Q: The target is an MmcQ-like protein from Bacillales: MVTTDDVRDLALSLSETEEHEHLGKLSFRVRNKIFAVIQPDGVSVAMKTTHDNREAYTSIAPEVFRVPDSFAKLSFMMVRIDRINQKEFGDLLIQAWKLVSPKKLVKAYSESCNR

The starting antibody Fv is: VH: QVQLVQSGAEVKKPGASVKVSCKASGYIPLIQSFNWMRQAPGQGLEWMGWILILSGHTKYADKFQGRVTFTLDTSISTAYMELSRLRSDDTAVYYCARDKSLSDSLDYWGQGTLVTVSS VL: DVVMTQSPLSLPVTLGQPASISCRSSQSPPFSSFSSSFHWYLQKPGQSPQLLIYKLSNRASGVPDRFSGSGSGTDFTLKISRVEAEDVGVYYCMQERITPDTFGQGTKLEIK

Predicted complex (target, then binder):
Amino acid sequence: MVTTDDVRDLALSLSETEEHEHLGKLSFRVRNKIFAVIQPDGVSVAMKTTHDNREAYTSIAPEVFRVPDSFAKLSFMMVRIDRINQKEFGDLLIQAWKLVSPKKLVKAYSESCNR
Amino acid sequence: QVQLVQSGAEVKKPGASVKVSCKASGYIPLIQSFNWMRQAPGQGLEWMGWILILSGHTKYADKFQGRVTFTLDTSISTAYMELSRLRSDDTAVYYCARDKSLSDSLDYWGQGTLVTVSS
Amino acid sequence: DVVMTQSPLSLPVTLGQPASISCRSSQSPPFSSFSSSFHWYLQKPGQSPQLLIYKLSNRASGVPDRFSGSGSGTDFTLKISRVEAEDVGVYYCMQERITPDTFGQGTKLEIK
Repeated sequence: MVTTDDVRDLALSLSETEEHEHLGKLSFRVRNKIFAVIQPDGVSVAMKTTHDNREAYTSIAPEVFRVPDSFAKLSFMMVRIDRINQKEFGDLLIQAWKLVSPKKLVKAYSESCNR
Repeated sequence: QVQLVQSGAEVKKPGASVKVSCKASGYIPLIQSFNWMRQAPGQGLEWMGWILILSGHTKYADKFQGRVTFTLDTSISTAYMELSRLRSDDTAVYYCARDKSLSDSLDYWGQGTLVTVSS
Repeated sequence: DVVMTQSPLSLPVTLGQPASISCRSSQSPPFSSFSSSFHWYLQKPGQSPQLLIYKLSNRASGVPDRFSGSGSGTDFTLKISRVEAEDVGVYYCMQERITPDTFGQGTKLEIK
């Protein structure tokens, strides 16, 4: 399982990531674009995604992924970090970061990881 | 409990490809990944990479990039590792393993598949 | 790549005596630690590897309490308080925080 400290450590390892705290939520951003938000409950993270991916993920694993009504028109989903392993979560977090990052930053990341 | 059963031993010539299967059985309550390792005769363990069950995304160790492909058939709970352009130093026992999401460690290992590459 | 260096590589031990295996990583994660991503595996003769200790110090199911893991930074230790005949095999440390995942070279534990 993944802890809020694991989320923070993973997010801050990604280039140009800045953390911001507001109203008990801890957000992670690239150039002020949010890709992840730790919720006050300490077990949920709102994550940037695509509408197609969140439809797939909520279908496959509804115990882990959900779309609150307030997210209906946003490109985000809610993730239970206490119900997902570190490798699967890490992949989701990198994809979220890519979705808000400039193309050059994403390319530099891919080249450093040969991926 | 979870059991991982791998396909049988293979003998291959240099330049050929091999595809090893790893079938999971038993109760699996949480999302997990498949990891692949190998162990050359008398040598230590080497991580080859993983495939994620959720997305199908893969990560390969650099030395195998371009020669290895991991795939899944979720309908039969089976993972596959294919290694191409085989050479004699690819002779090893190949292991699949799965992580238990709560431990985030390789709790379940297959029995291993010996791949021998010889002329 | 993170190099995991084990010491000793060969460990002959008298039954009932303590044993200690060291593992050192060549680097630290920049924003975290290995504590949630450092594990010990045991490969008994003729068997597949099995999980022994996960996340630095947690014993896997069925592992006796004579096994303990500890460490911080780049230095990690596996201890066996009283070695038994069933403990024979090769012990591997492993990290999975920094890609690629890497194992130590292995420590072969034998009974004198």

Where does it sit?

A: Mainly against a target helix bearing Lys87, Glu88 and Asp91, and the loops nearby. Every structure and binding verdict here comes from computation, not measurement. Numbering is sequential along each chain; binder residues are marked heavy or light, and all others are the target's.

Q: Is the target predicted to be bound less tightly after heavy p.Ile53Thr?

A: No, more tightly, and this mutant becomes the baseline. The CDR-H2 residue keeps its backbone hydrogen bond to Glu88, and its new hydroxyl adds another. Heavy Ser55 also gains one to Asp91. Hydroxyl donors probably suit this acidic face.

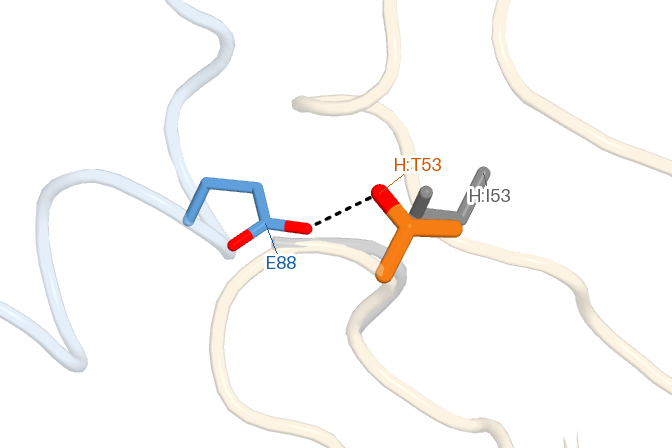
Heavy p.Ile53Thr beside target Glu88, with the old side chain gray, the new one orange and the target blue. Here and below, any dashes link polar atoms that lie close in one sampled model; only those that persist from model to model count as bonds in the text.

Q: Is heavy p.Ile31Trp with heavy p.His57Val a better, worse or equivalent binder?

A: A far worse one, by prediction. In the baseline, heavy Ile31 rests against Ala61 and Phe65, and heavy His57 hydrogen-bonds to Asp91. The mutant cannot be placed reliably, so crowding by tryptophan and loss of that bond are only possible causes.

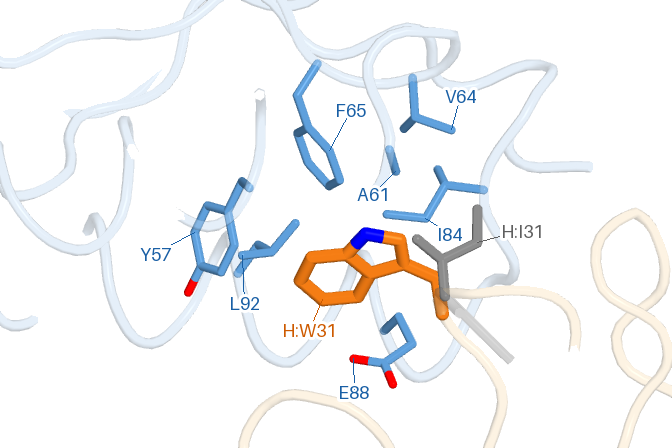
Heavy p.Ile31Trp near target Ala61, Phe65 and Glu88.

Q: How does predicted affinity change with heavy p.Ile31Ser and heavy p.Ser33Gly?

A: It rises, and both CDR-H1 substitutions join the baseline. Heavy Ser31 leaves Ala61 and Phe65 to touch Ile84 and hydrogen-bond to the Arg83 backbone. Heavy Ser33 only grazes Asn85 and Lys87, whereas glycine makes a backbone hydrogen bond to Glu88. Smaller residues may let the loop settle closer.

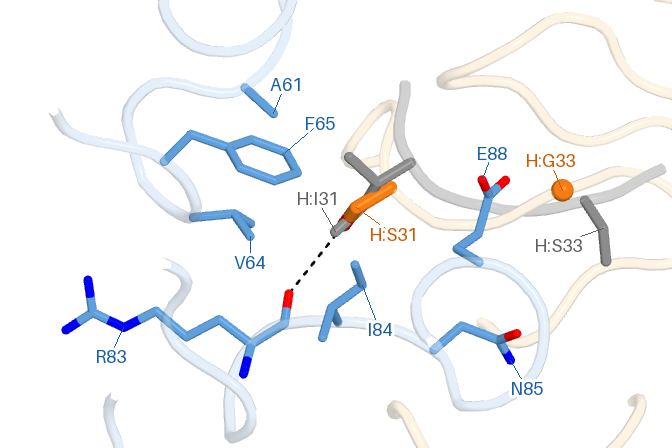
Heavy p.Ile31Ser and p.Ser33Gly with target Arg83, Ile84 and Glu88.

Q: Where does a mutant with heavy p.His57Arg, heavy p.Asp104His and light p.Asp101Tyr rank?

A: Far below the baseline in predicted binding, with no dependable pose. The original residues all make polar links: heavy His57 to Asp91, heavy Asp104 to the Met1 and Gln86 backbones, and light Asp101 to Lys87. Disturbing them together may cost too much, but none can be singled out.

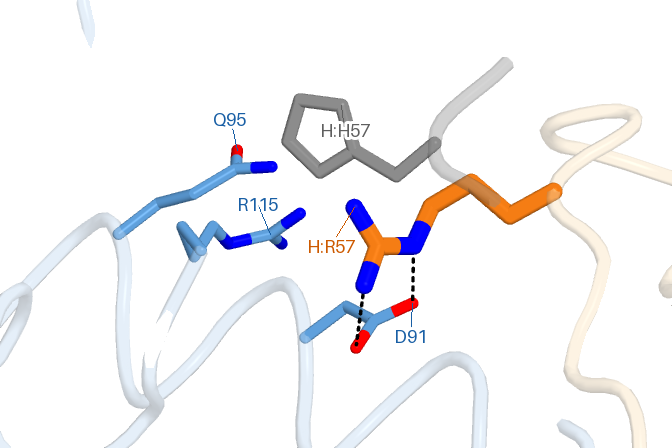
Heavy p.His57Arg near target Asp91, Gln95 and Arg115.

Q: Does light p.Phe34Lys leave binding increased, decreased or unchanged?

A: Predicted binding is about unchanged, so the baseline stays. This CDR-L1 phenylalanine has no consistent partner, while lysine forms a salt bridge with Asp5. Such a pair may do little more than repay the cost of shedding water.

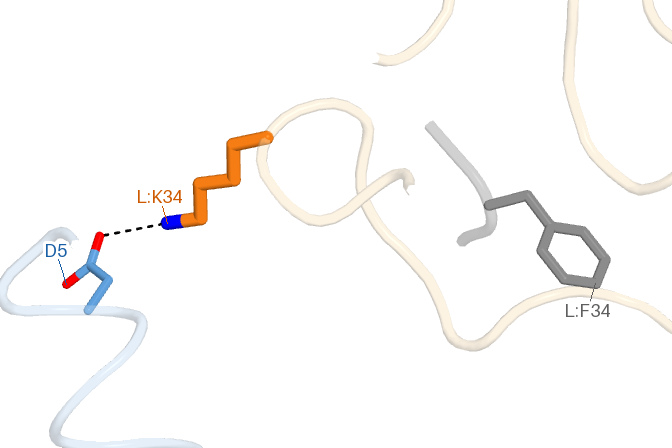
Light p.Phe34Lys beside target Asp5, with the old binder overlaid on the new pose.

Q: Will binding be looser with heavy p.Ser31Val, heavy p.Gln32Ala and light p.Phe34Lys together?

A: No, it is predicted to tighten, and all three carry forward. Heavy Val31 trades the Arg83 bond and Ile84 contact for packing against Glu88. Heavy Ala32 nestles against Asn85, which glutamine only brushes, and light Lys55 gains a hydrogen bond to the Met1 backbone. Light Lys34 has no lasting contact here and is neutral alone, so the heavy pair probably matters more.

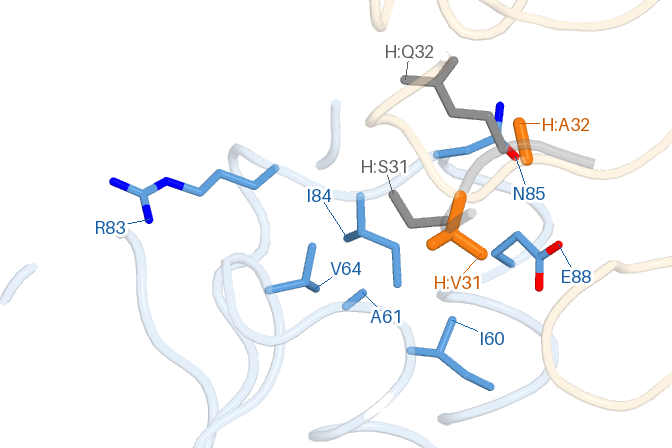
Heavy p.Ser31Val and p.Gln32Ala among target Arg83, Asn85 and Glu88.

Q: Take heavy p.Ala32His with heavy p.Leu52Ala: better, worse or equivalent?

A: A much worse binder, as computed. Heavy His32 loses the Asn85 packing. Heavy Leu52 lies across Lys87, Glu88 and Asp91, but alanine scarcely reaches the helix. The pose shifts, and heavy Leu102 stops packing against Met1, Arg83 and Ile84. Added bulk in one place and a gap in another may unseat the antibody.

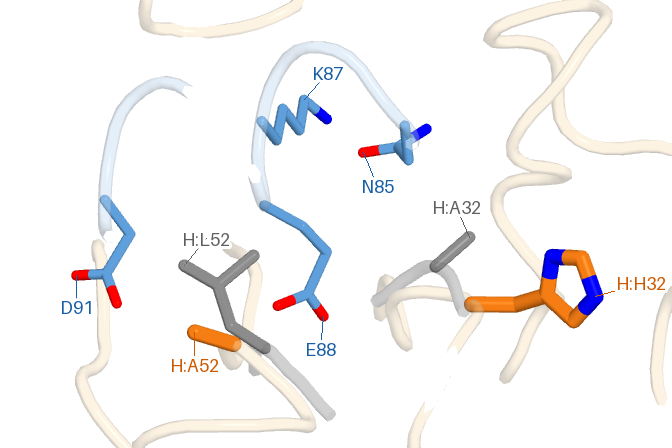
Heavy p.Leu52Ala and p.Ala32His with target Asn85, Lys87, Glu88 and Asp91.

Q: What happens to predicted affinity with heavy p.His57Ser?

A: It falls. Histidine hydrogen-bonds to Asp91 and leans on both Asp91 and Gln95, while serine just skims Asp91. It is polar too, but apparently too short.

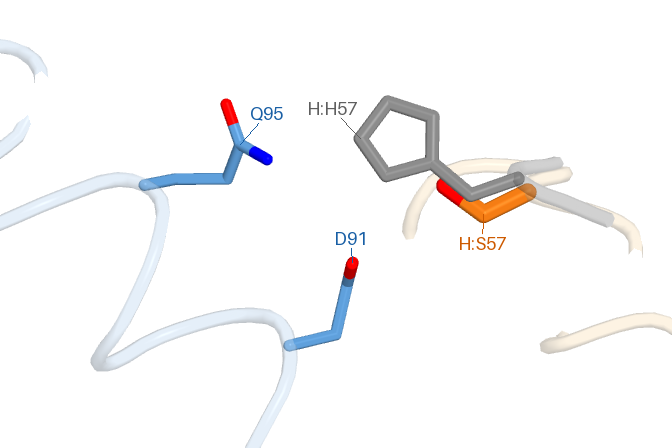
Heavy p.His57Ser beside target Asp91 and Gln95.

Q: How does heavy p.Leu54Lys with light p.Glu96Tyr rank against the baseline?

A: Far below it in modelled binding, and its placement is uncertain. Heavy Leu54 normally sits among Tyr57, Phe65, Glu88 and Leu92, while light Glu96 forms a salt bridge with Lys87. Poorer hydrophobic packing, the missing charge pair, or both could be responsible.

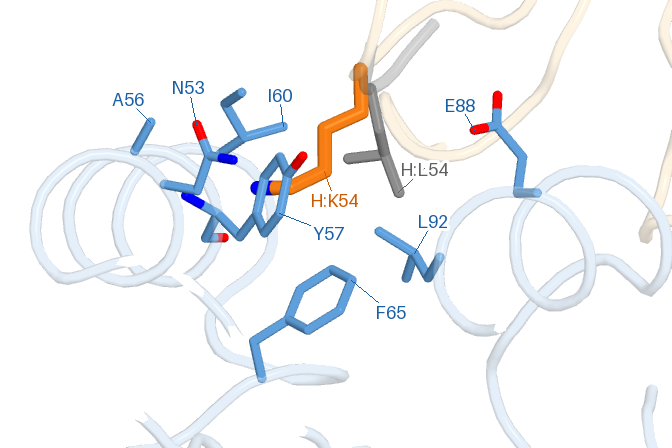
Heavy p.Leu54Lys overlaid on the earlier pose, near target Tyr57, Phe65 and Leu92.

Q: Does heavy p.Leu52Phe increase binding, decrease it or leave it unchanged?

A: It sharply decreases predicted binding. Phenylalanine touches Lys87, Glu88 and Asp91 just as leucine does, but heavy Leu54 loses its backbone hydrogen bond and packing with Glu88. The larger ring may prop the loop away from the helix.

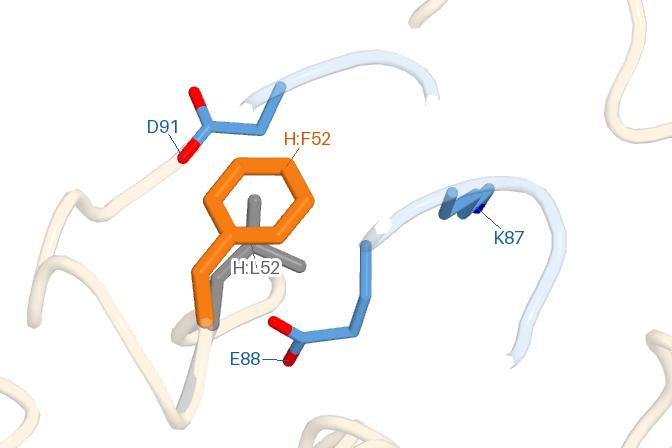
Heavy p.Leu52Phe against target Lys87, Glu88 and Asp91.

Q: Is the target expected to be held less tightly after heavy p.Ala32Tyr?

A: Yes, less tightly. Tyrosine keeps the Asn85 contact and neighbouring residues gain others, while light Lys55 loses its bond to Met1. These mixed changes do not clearly explain the drop.

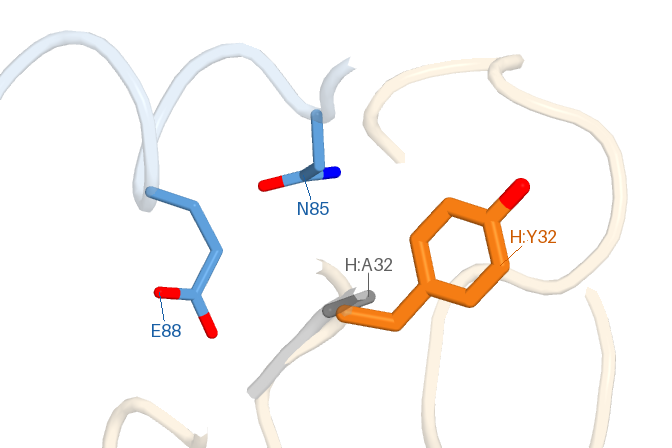
Heavy p.Ala32Tyr beside target Asn85 and Glu88.

Q: Do heavy p.Ser55Arg and heavy p.Leu102Asp make a better, worse or equivalent binder?

A: A worse one, in the prediction. Arginine replaces serine's hydrogen bond to Asp91 with a salt bridge and reaches Tyr57, Leu92 and Gln95. In CDR-H3, however, aspartate gives up leucine's backbone bond to Met1 and its packing with Met1, Arg83 and Ile84. That loss may outweigh any gain, though neither substitution is seen alone.

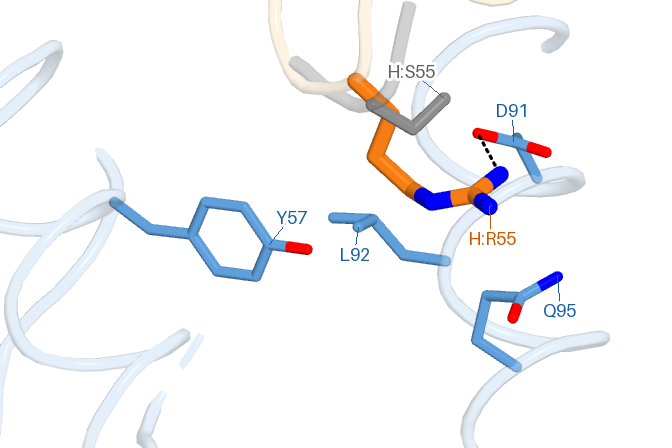
Heavy p.Ser55Arg with target Tyr57, Asp91, Leu92 and Gln95.

Q: How does predicted affinity respond to heavy p.Lys59Phe with light p.Ser36Thr?

A: It falls. Heavy Lys59 hardly meets Cys113, whereas phenylalanine lies against Arg115; light position 36 has no regular contact either way. Heavy Leu54 again loses its backbone bond to Glu88, a plausible indirect cause.

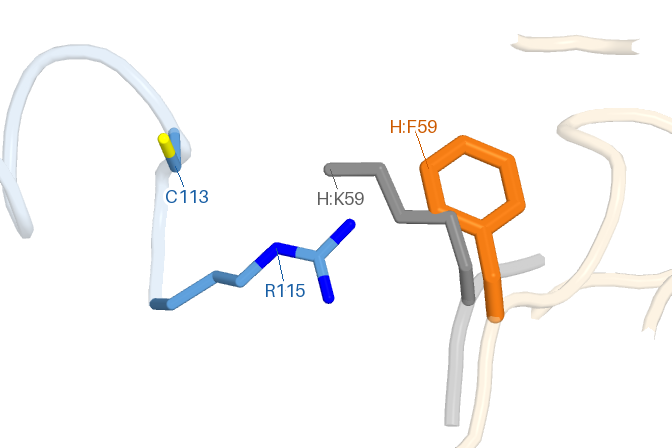
Heavy p.Lys59Phe near target Cys113 and Arg115.

Q: Where does heavy p.Leu54Arg rank?

A: About level with the baseline in predicted binding, so it is not kept. Arginine retains Tyr57, gives up Phe65 and Leu92, and forms a salt bridge with Glu88. The pose moves: backbone bonds to Glu88 disappear, while heavy Asn35 and heavy Asp99 engage Lys87, perhaps compensating. Positive charge here is therefore not necessarily harmful.

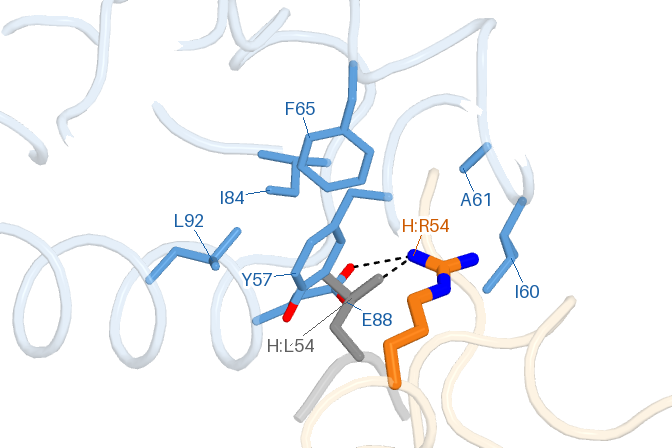
Heavy p.Leu54Arg among target Tyr57, Phe65, Glu88 and Leu92.

Q: Which design is best overall?

A: The one carrying heavy p.Ile31Val, p.Gln32Ala, p.Ser33Gly and p.Ile53Thr, plus light p.Phe34Lys. It is predicted to bind far better than the start, with a confidently modelled interface: VH: QVQLVQSGAEVKKPGASVKVSCKASGYIPLVAGFNWMRQAPGQGLEWMGWILTLSGHTKYADKFQGRVTFTLDTSISTAYMELSRLRSDDTAVYYCARDKSLSDSLDYWGQGTLVTVSS VL: DVVMTQSPLSLPVTLGQPASISCRSSQSPPFSSKSSSFHWYLQKPGQSPQLLIYKLSNRASGVPDRFSGSGSGTDFTLKISRVEAEDVGVYYCMQERITPDTFGQGTKLEIK

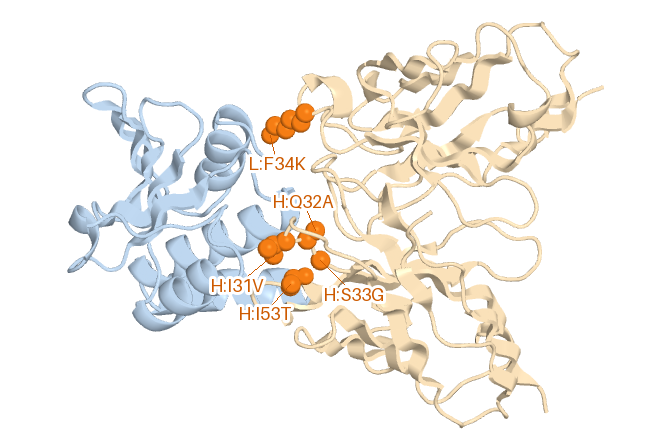
The whole final complex, with the target pale blue, the binder pale orange and side chains differing from the start as orange spheres.

Q: What does this target want from a binder?

A: The predictions favor a close fit around Glu88, with backbone hydrogen bonds from heavy Gly33, heavy Thr53 and heavy Leu54, and small side chains at heavy positions 31 to 33. Heavy Leu52 supplies medium-sized packing on the helix, and heavy Leu54 covers the hydrophobic patch, though arginine is tolerated there.

Around that core, they favor hydrogen-bonding partners for Asp91 (heavy Ser55 and heavy His57) and acidic partners for Lys87 (light Glu96 and light Asp101). Hydrophobic heavy Leu102 and polar heavy Asp104 hold the region around Met1.

They disfavor aromatic bulk at heavy positions 32 and 52, a short side chain at heavy position 57, and combinations that strip away the Lys87 or Met1 partners. A new salt bridge alone is no assurance of better predicted binding.